# Fitting a minibinder to a DUF374 domain-containing protein

How can one small protein cover exposed hydrophobic side chains while satisfying the charges and backbone groups that lie beside them? This site on a DUF374 domain-containing protein from Desulfuromonadales poses that problem, mixing leucines and phenylalanines with arginines, histidines and open loops. Covering nonpolar surface is generally favorable, but a polar group stripped of water needs a new partner.

The target sequence is: MMPSATWRARLLGAAGAVLLRLWCCTWRRRAIGVEHLDGCIVGRRRTLVLFWHGSYVPLFALLRGKNACILTNRSLRGQVIAQISRRFGFATVELPDEHGRRFLAALRNALEEHAVWGTAADGPLGPLYQIKPALLSLAAHFGFSIQLVGVAARPAWCLNHRWDRMLLPLPFARIGLVISEPMCLPATLDKDGAARQAALLDEAMQRYARQAMDLIG

The starting minibinder, 66 residues long, is: MTFLEKLKKYLEKNDDDGLVLFNLYIRYPAGDDEDEDDEDYKFFRSILTDEEWELVLAYKEYKRNQ

Predicted complex (target, then binder):
Amino acid sequence: MMPSATWRARLLGAAGAVLLRLWCCTWRRRAIGVEHLDGCIVGRRRTLVLFWHGSYVPLFALLRGKNACILTNRSLRGQVIAQISRRFGFATVELPDEHGRRFLAALRNALEEHAVWGTAADGPLGPLYQIKPALLSLAAHFGFSIQLVGVAARPAWCLNHRWDRMLLPLPFARIGLVISEPMCLPATLDKDGAARQAALLDEAMQRYARQAMDLIG
Amino acid sequence: MTFLEKLKKYLEKNDDDGLVLFNLYIRYPAGDDEDEDDEDYKFFRSILTDEEWELVLAYKEYKRNQ
């Protein structure tokens, strides 16, 4: 007789967490531009770090311990994401259960407490590999510079059935990381301007991804 | 037509990211005490689609009835 929510499932979950940590430790990393991010963190320069949604798994390990912040909500999934982020050394800020001016005040306070923030540029709706123009408008409105991240890994599984084609580097994989210098946005960025900027940055993201692949040969 | 129905459709393809965008994009302008001449208000109105703005209006009405 086997229990329906078996002790095997619990043991595999615990073993999986340990294996994931050990898995990340086996990766052979090459990076350029990390000093650009470190400079923004130390200098408290308001910066929004953009990456593709499918690259977030290796980025947890590659940027482990950096004082960058992830914004989460109060949902169960948001709390889980916050716990995972904190285990990899990132700061997290939970959105308040407010609306109106009180919500905006809480948001502005959070943005003052952490200079560097990270988000998946093509989430949550996709399309894949297209930066959301409204995200750039938001960054410009709150006075953020943009940094772009390119990630490559070989060998890796790419989960092509997922909308984000998630990148899962294998144990002992070579992993390349490229981080751009911070880039300024125009002080105001209307809908058309944001769309133009997004298209330019989409192309830059592709270039950084190619550089990351070149780093690992 | 109801807020909950509109929210459900908005979130159908978005799990956690959809909830973050909802909270980040539409929660501020849905307040009853907003100054429509305020630059933050104008900004959020300018980046929301008409569908998203209908969500804001529906959310505002839903909160008034709580």

All structures and binding effects described here are computed estimates, and none has been tested by experiment. Each variant is made from the best design so far, and edits always fall on the binder.

## The target's loops and the helices beside them

Problem: Binder Arg27, in helix 2, forms a salt bridge with target Asp97, hydrogen bonds to the target backbone at Pro96, Glu98 and Gly100, and rests against His99 and Phe103. Binder Asp33 holds target Arg101 from a loop, and Lys63 in helix 4 grazes target His99. What follows from Arg27 to Lys, Asp33 to Ser and Lys63 to Val?

Solution: Predicted binding is reduced, and the variant has no reliable placement on the target. Lysine keeps the charge but probably cannot reproduce arginine's spread of hydrogen bonds, though any of the edits could be responsible.

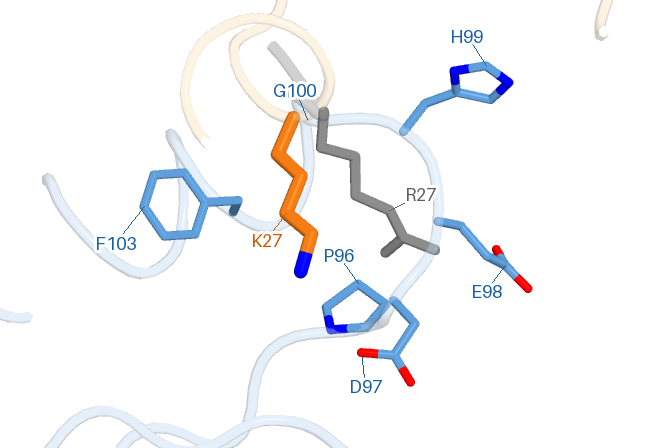
Arg27 to Lys beside target Pro96 through Gly100 and Phe103, with the old side chain gray, the new one orange and the target's residues blue. These views use one predicted model apiece and draw its polar contacts as dashes; the text follows the consensus of the predictions, so the two can differ.

Problem: Binder Leu21, in helix 2, lies against target Pro124. Binder Asp40, in helix 3, touches target Leu104, pairs with Arg108 and hydrogen bonds to His141. How do Leu21 to Pro and Asp40 to Leu fare?

Solution: The variant ranks lower, with its position left uncertain. Either edit is a plausible cause, since proline disrupts helices and leucine can make neither of the aspartate's polar interactions.

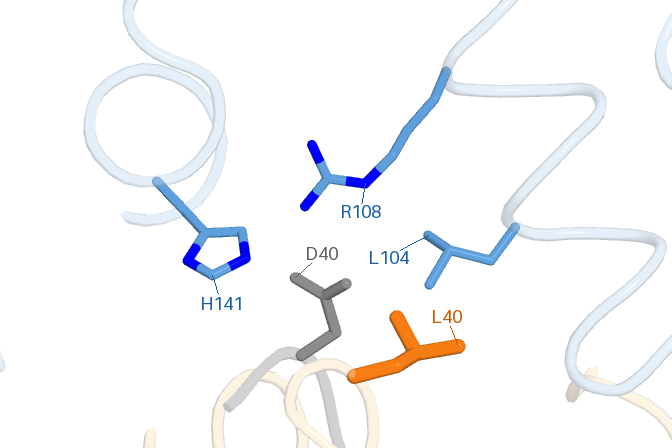
Asp40 to Leu, overlaid on the earlier pose, with target Leu104, Arg108 and His141.

Problem: Binder Tyr25, in helix 2, leans on target Ala134. What does Tyr25 to Ala do alone?

Solution: It reduces predicted binding, and no dependable complex emerges. The ring may supply packing that a methyl group cannot, either against the target or within the binder.

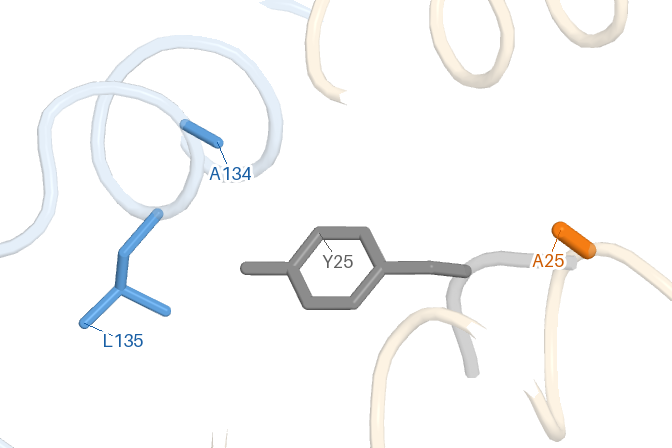
Tyr25 to Ala, overlaid on the earlier pose, near target Ala134 and Leu135.

Problem: Binder Asp17, early in helix 2, hydrogen bonds to target His53 and touches Pro124, while binder Arg27 grips the target loop around Asp97. What happens with Asp17 to Ser and Arg27 to Lys?

Solution: This pair ranks lower and cannot be placed with confidence. Both variants containing Lys27 have fallen, which suggests that charge alone is insufficient there. Neither isolates that edit, however, and serine may also be too short to replace Asp17.

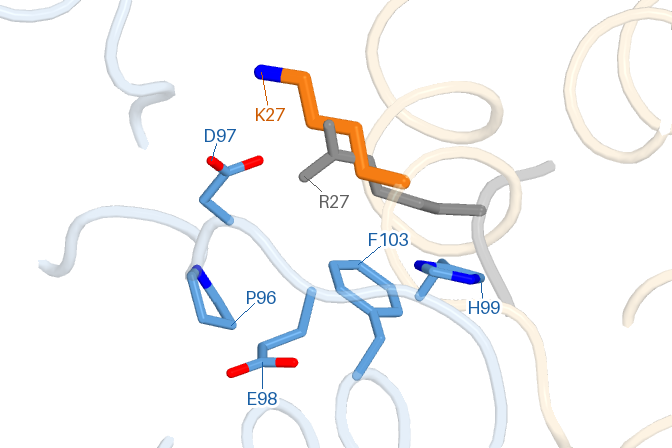
Arg27 to Lys, overlaid on the earlier pose, with target Pro96 through His99 and Phe103.

## The rim of the interface

Problem: In the binder's loops, Asp15 has no consistent target partner and Gly31 brushes target His99 and Gly100. Binder Leu19, in helix 2, just reaches target Asn73. What comes of Asp15 to Trp, Leu19 to Trp and Gly31 to Gln?

Solution: Predicted binding is reduced, and the new contacts cannot be read reliably. Two bulky rings may crowd the rim, or the loop may need glycine's flexibility.

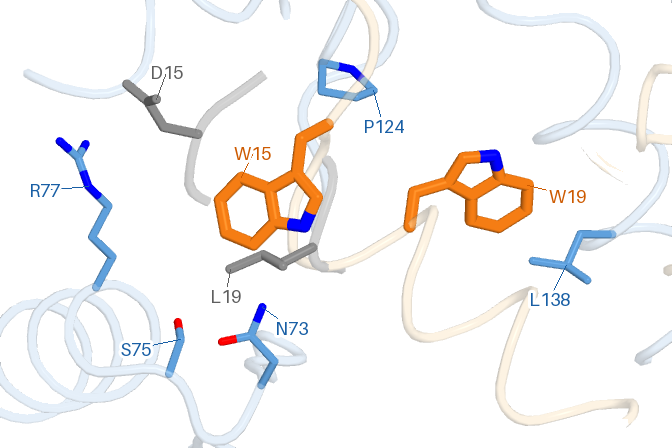
Asp15 to Trp and Leu19 to Trp, overlaid on the earlier pose, with target Asn73, Ser75, Arg77, Pro124 and Leu138.

Problem: Binder Ile47, in helix 3, lightly touches target Ala134 and Ser137. Binder Leu21 meets target Pro124, and Gly31 skims the target's His99 loop. Where do Leu21 to Ser, Gly31 to Leu and Ile47 to Lys leave the design?

Solution: It ranks lower, without a settled binding arrangement. Replacing two hydrophobic helix residues with polar ones may weaken packing, and the glycine is lost again, but these effects cannot be separated.

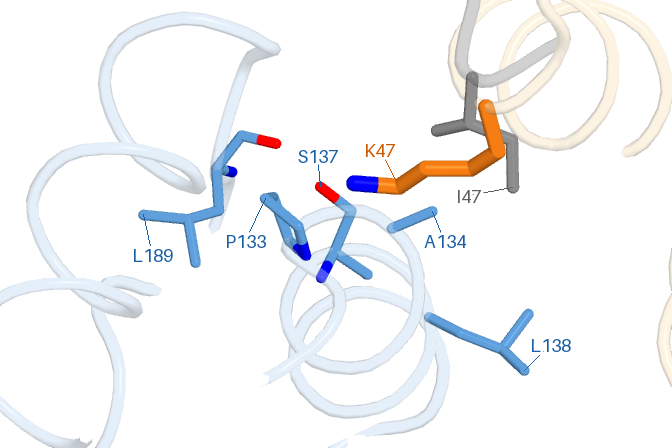
Ile47 to Lys, overlaid on the earlier pose, near target Pro133, Ala134, Ser137, Leu138 and Leu189.

Problem: Binder Leu11, in helix 1, makes no lasting contact with the target. What is the effect of Leu11 to Lys?

Solution: Predicted binding is improved, and the edit is carried forward. Lys11 has no regular target partner either. Elsewhere, binder Tyr59 gains a hydrogen bond to target His99, while binder Asn23 loses its packing against target Leu95. The effect appears indirect, and the contacts do not establish its cause.

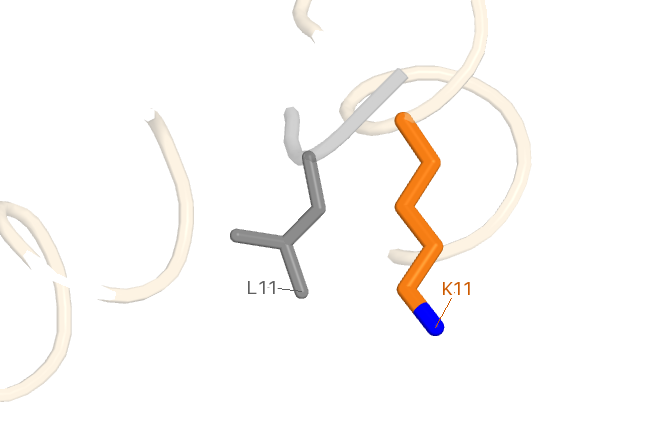
Leu11 to Lys, with no target residue close enough to be drawn.

## Helix 2 and the surface from target Leu71 to Leu104

Problem: Binder Val20, in helix 2, has no steady hold on the target, and loop residue Glu34 now only grazes target Arg101. How does the design respond to Val20 to Phe and Glu34 to Val?

Solution: It ranks far higher and becomes the best design so far. Phe20 settles against target Leu71 and Leu95, and Val34 against target Gly100. The ring probably reaches a hydrophobic patch that the short valine misses, although the two edits share the credit. Binder Tyr25 loses its packing on target Ala134 here, so that contact alone may not explain the tyrosine's value.

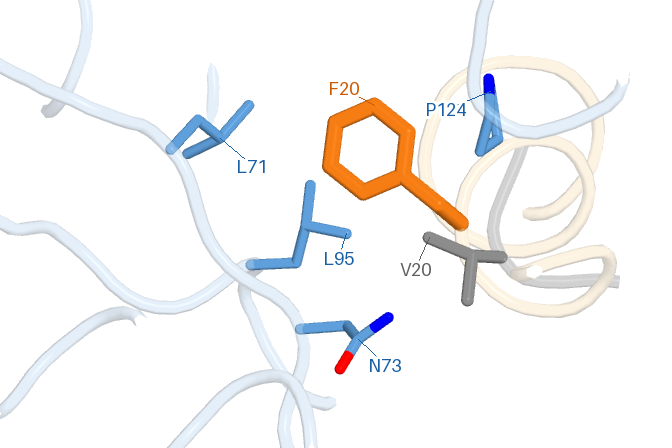
Val20 to Phe among target Leu71, Asn73, Leu95 and Pro124.

Problem: Binder Tyr28, in helix 2, lies across target Gly100, Arg101 and Leu104. What does Tyr28 to Met change?

Solution: Predicted binding is greatly reduced. Met28 still touches target Leu104 and makes a backbone hydrogen bond with Gly100, but the packing on Gly100 and Arg101 is gone. A broad, rigid ring likely covers this surface better than a narrow, flexible chain.

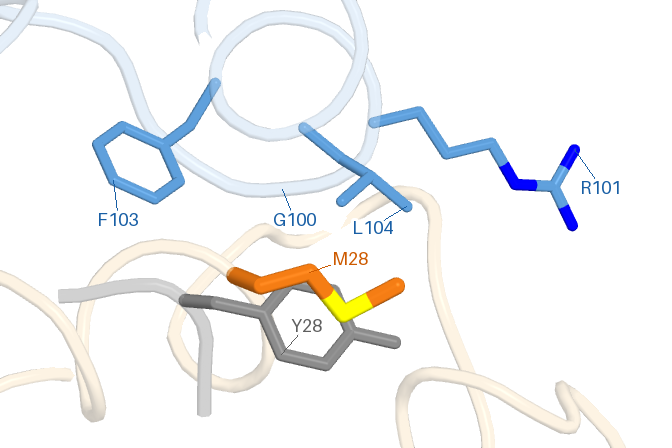
Tyr28 to Met against target Gly100, Arg101, Phe103 and Leu104.

Problem: Along binder helix 2, Phe22 has no regular target contact, Asn23 is again touching target Leu95, and Tyr28 covers target Gly100, Arg101 and Leu104. What about Phe22 to Leu, Asn23 to Glu and Tyr28 to Met together?

Solution: The variant ranks far lower, and the binder shifts. Leu22 stays clear of the target, Glu23 keeps target Leu95, and Met28 scarcely reaches target Gly100. Binder Pro29 moves onto target Gly100 and Leu104, while binder Arg27 loses its salt bridge to target Asp97. Given its effect alone, Met28 is the likeliest cause.

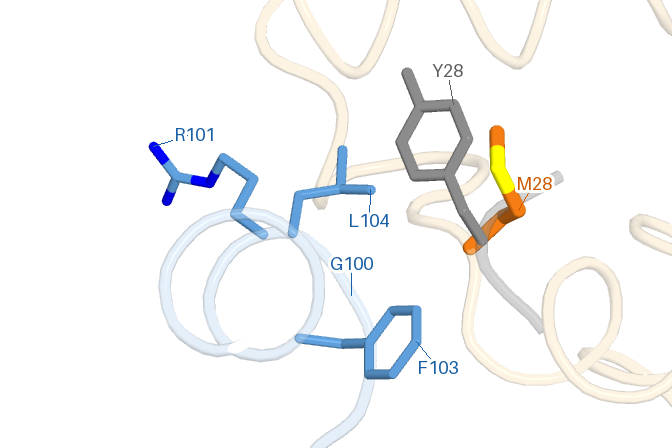
Tyr28 to Met in this combination, with target Gly100, Arg101, Phe103 and Leu104.

Problem: Binder Phe22 and Ile26 in helix 2, and Glu52 in helix 4, all lack persistent target contacts. What results from Phe22 to Leu, Ile26 to Met and Glu52 to Gln?

Solution: The variant ranks higher, and all three edits are kept. None of the new side chains engages the target steadily. Binder Phe44 trades target Leu138 for Phe142, and binder Asn14 and Lys63 lose their packing on target Leu125 and His99, respectively. These changes offer no clear explanation for the gain.

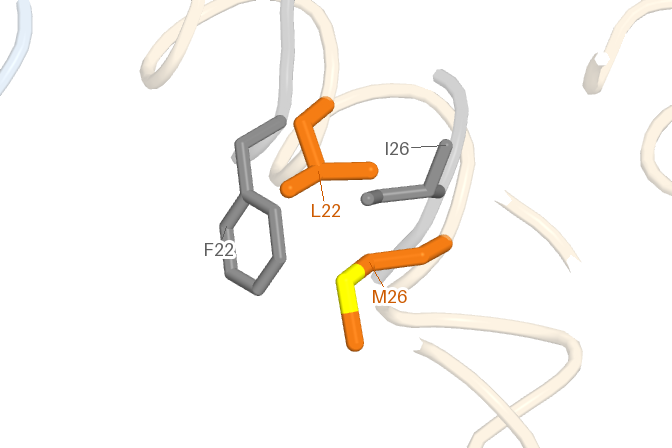
Phe22 to Leu and Ile26 to Met, with no target residue near enough to be drawn.

Problem: Binder Asp15 now rests on target Leu125, and binder Tyr28 still spans target Gly100, Arg101 and Leu104. How do Asp15 to Asn and Tyr28 to Met compare with the best design so far?

Solution: Predicted binding is sharply reduced. Asn15 only brushes target Pro124, Leu125 and Trp163, and Met28 only brushes target Gly100 and Leu104. Binder Pro29 moves onto those last two residues as Val34 and Asp40 lose their packing there, suggesting that the ring helps position its neighbors.

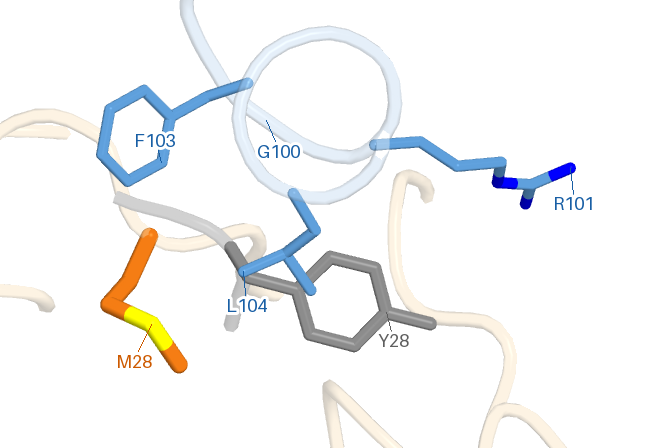
Tyr28 to Met in the Asn15 variant, beside target Gly100, Arg101, Phe103 and Leu104.

Problem: With binder Asp15 left in place, what does Tyr28 to Met do to this design at the same patch of target Gly100, Arg101 and Leu104?

Solution: Again the variant ranks far lower. Met28 makes only glancing contact, the same neighbors rearrange, and binder Tyr59 loses its hydrogen bond to target His99. The methionine edit is therefore enough for a large predicted loss without Asn15.

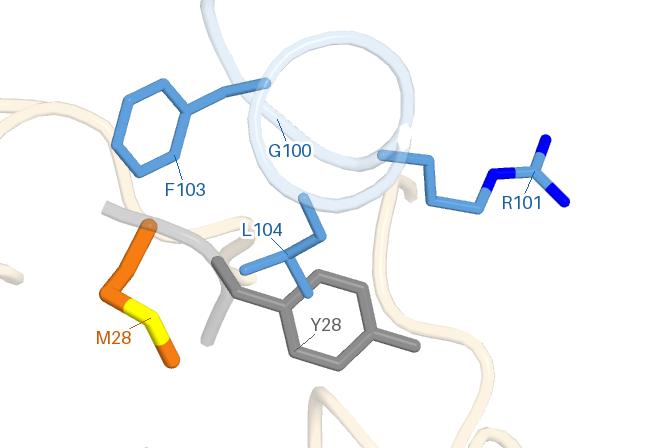
Tyr28 to Met as a single edit, with target Gly100, Arg101, Phe103 and Leu104.

Problem: Binder Asn23 now sits at the edge of target Leu95 and Phe103, while Tyr28 occupies its usual patch. What is the outcome of Asn23 to Glu with Tyr28 to Met?

Solution: Predicted binding is reduced. Glu23 skims target Asn73, Arg74 and Leu95, Met28 hardly meets target Gly100 and Leu104, and binder Arg27 comes near the like charge of target Arg74. The drop is milder than with Met28 alone, so the acid may partly compensate near Arg74, though it forms no salt bridge.

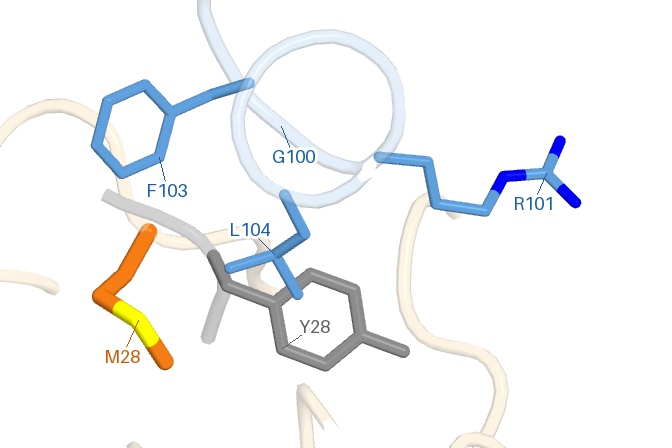
Tyr28 to Met in the Glu23 variant, near target Gly100, Arg101, Phe103 and Leu104.

## Helix 3 and the patch around target Leu138

Problem: Binder Phe43, in helix 3, nestles against target Ser137, Leu138 and His141. Binder Ala30, at the end of helix 2, just touches target His99. What do Ala30 to Leu and Phe43 to Tyr bring?

Solution: Predicted binding is greatly reduced, and no trustworthy placement is found. The added hydroxyl may lack room or a polar partner, or the leucine may crowd the target loop. Neither edit is tested alone.

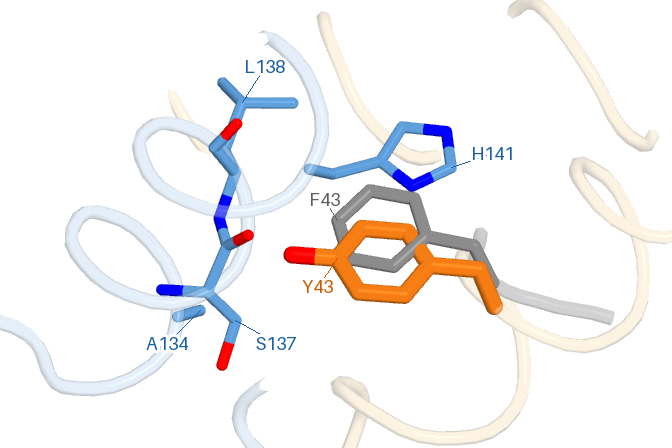
Phe43 to Tyr with target Ala134, Ser137, Leu138 and His141.

## The whole interface

The best design overall carries Leu11 to Lys, Val20 to Phe, Phe22 to Leu, Ile26 to Met, Glu34 to Val and Glu52 to Gln. It ranks far higher than the start, and its interface is predicted with confidence.

Its sequence is: MTFLEKLKKYKEKNDDDGLFLLNLYMRYPAGDDVDEDDEDYKFFRSILTDEQWELVLAYKEYKRNQ

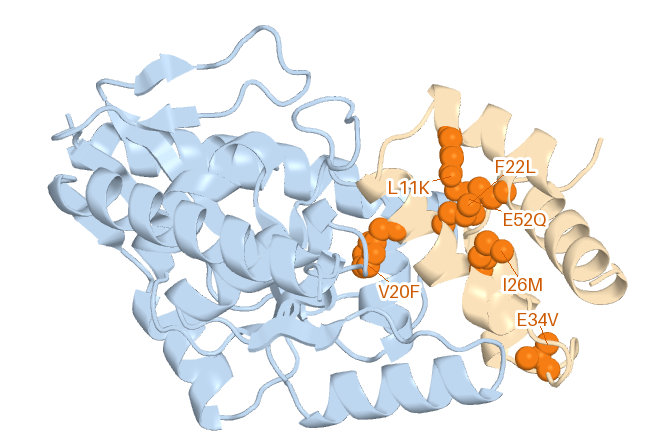
The final complex, with the target pale blue, the binder pale orange and the side chains that differ from the start as orange spheres.

What does this target want? The predictions favor aromatic side chains on its nonpolar patches: binder Phe20 on target Leu71 and Leu95, Tyr28 across target Gly100, Arg101 and Leu104, Tyr25 by target Ala134, and Phe43 and Phe44 along the target helix from Ser137 to Phe142. Among these, only the two tyrosines are tested by single edits. Smaller hydrophobic residues fill in, with Leu21 on target Pro124 and Val34 on target Gly100.

Around them, the favored design matches polar groups. Binder Arg27 engages target Asp97 and the nearby backbone, while the acids Asp17 and Asp40 pair with target Arg77 and Arg108. Binder Asp33 and Tyr59 hydrogen bond to target Arg101 and His99, respectively.

The predictions argue most clearly against methionine at binder position 28 and alanine at 25. With less certainty, because the edits come in groups, they disfavor lysine at 27, proline or serine at 21, tyrosine at 43, loss of the acids at 17 and 40, and extra bulk at the rim. They also favor some edits outside the contact surface, so those positions deserve attention too.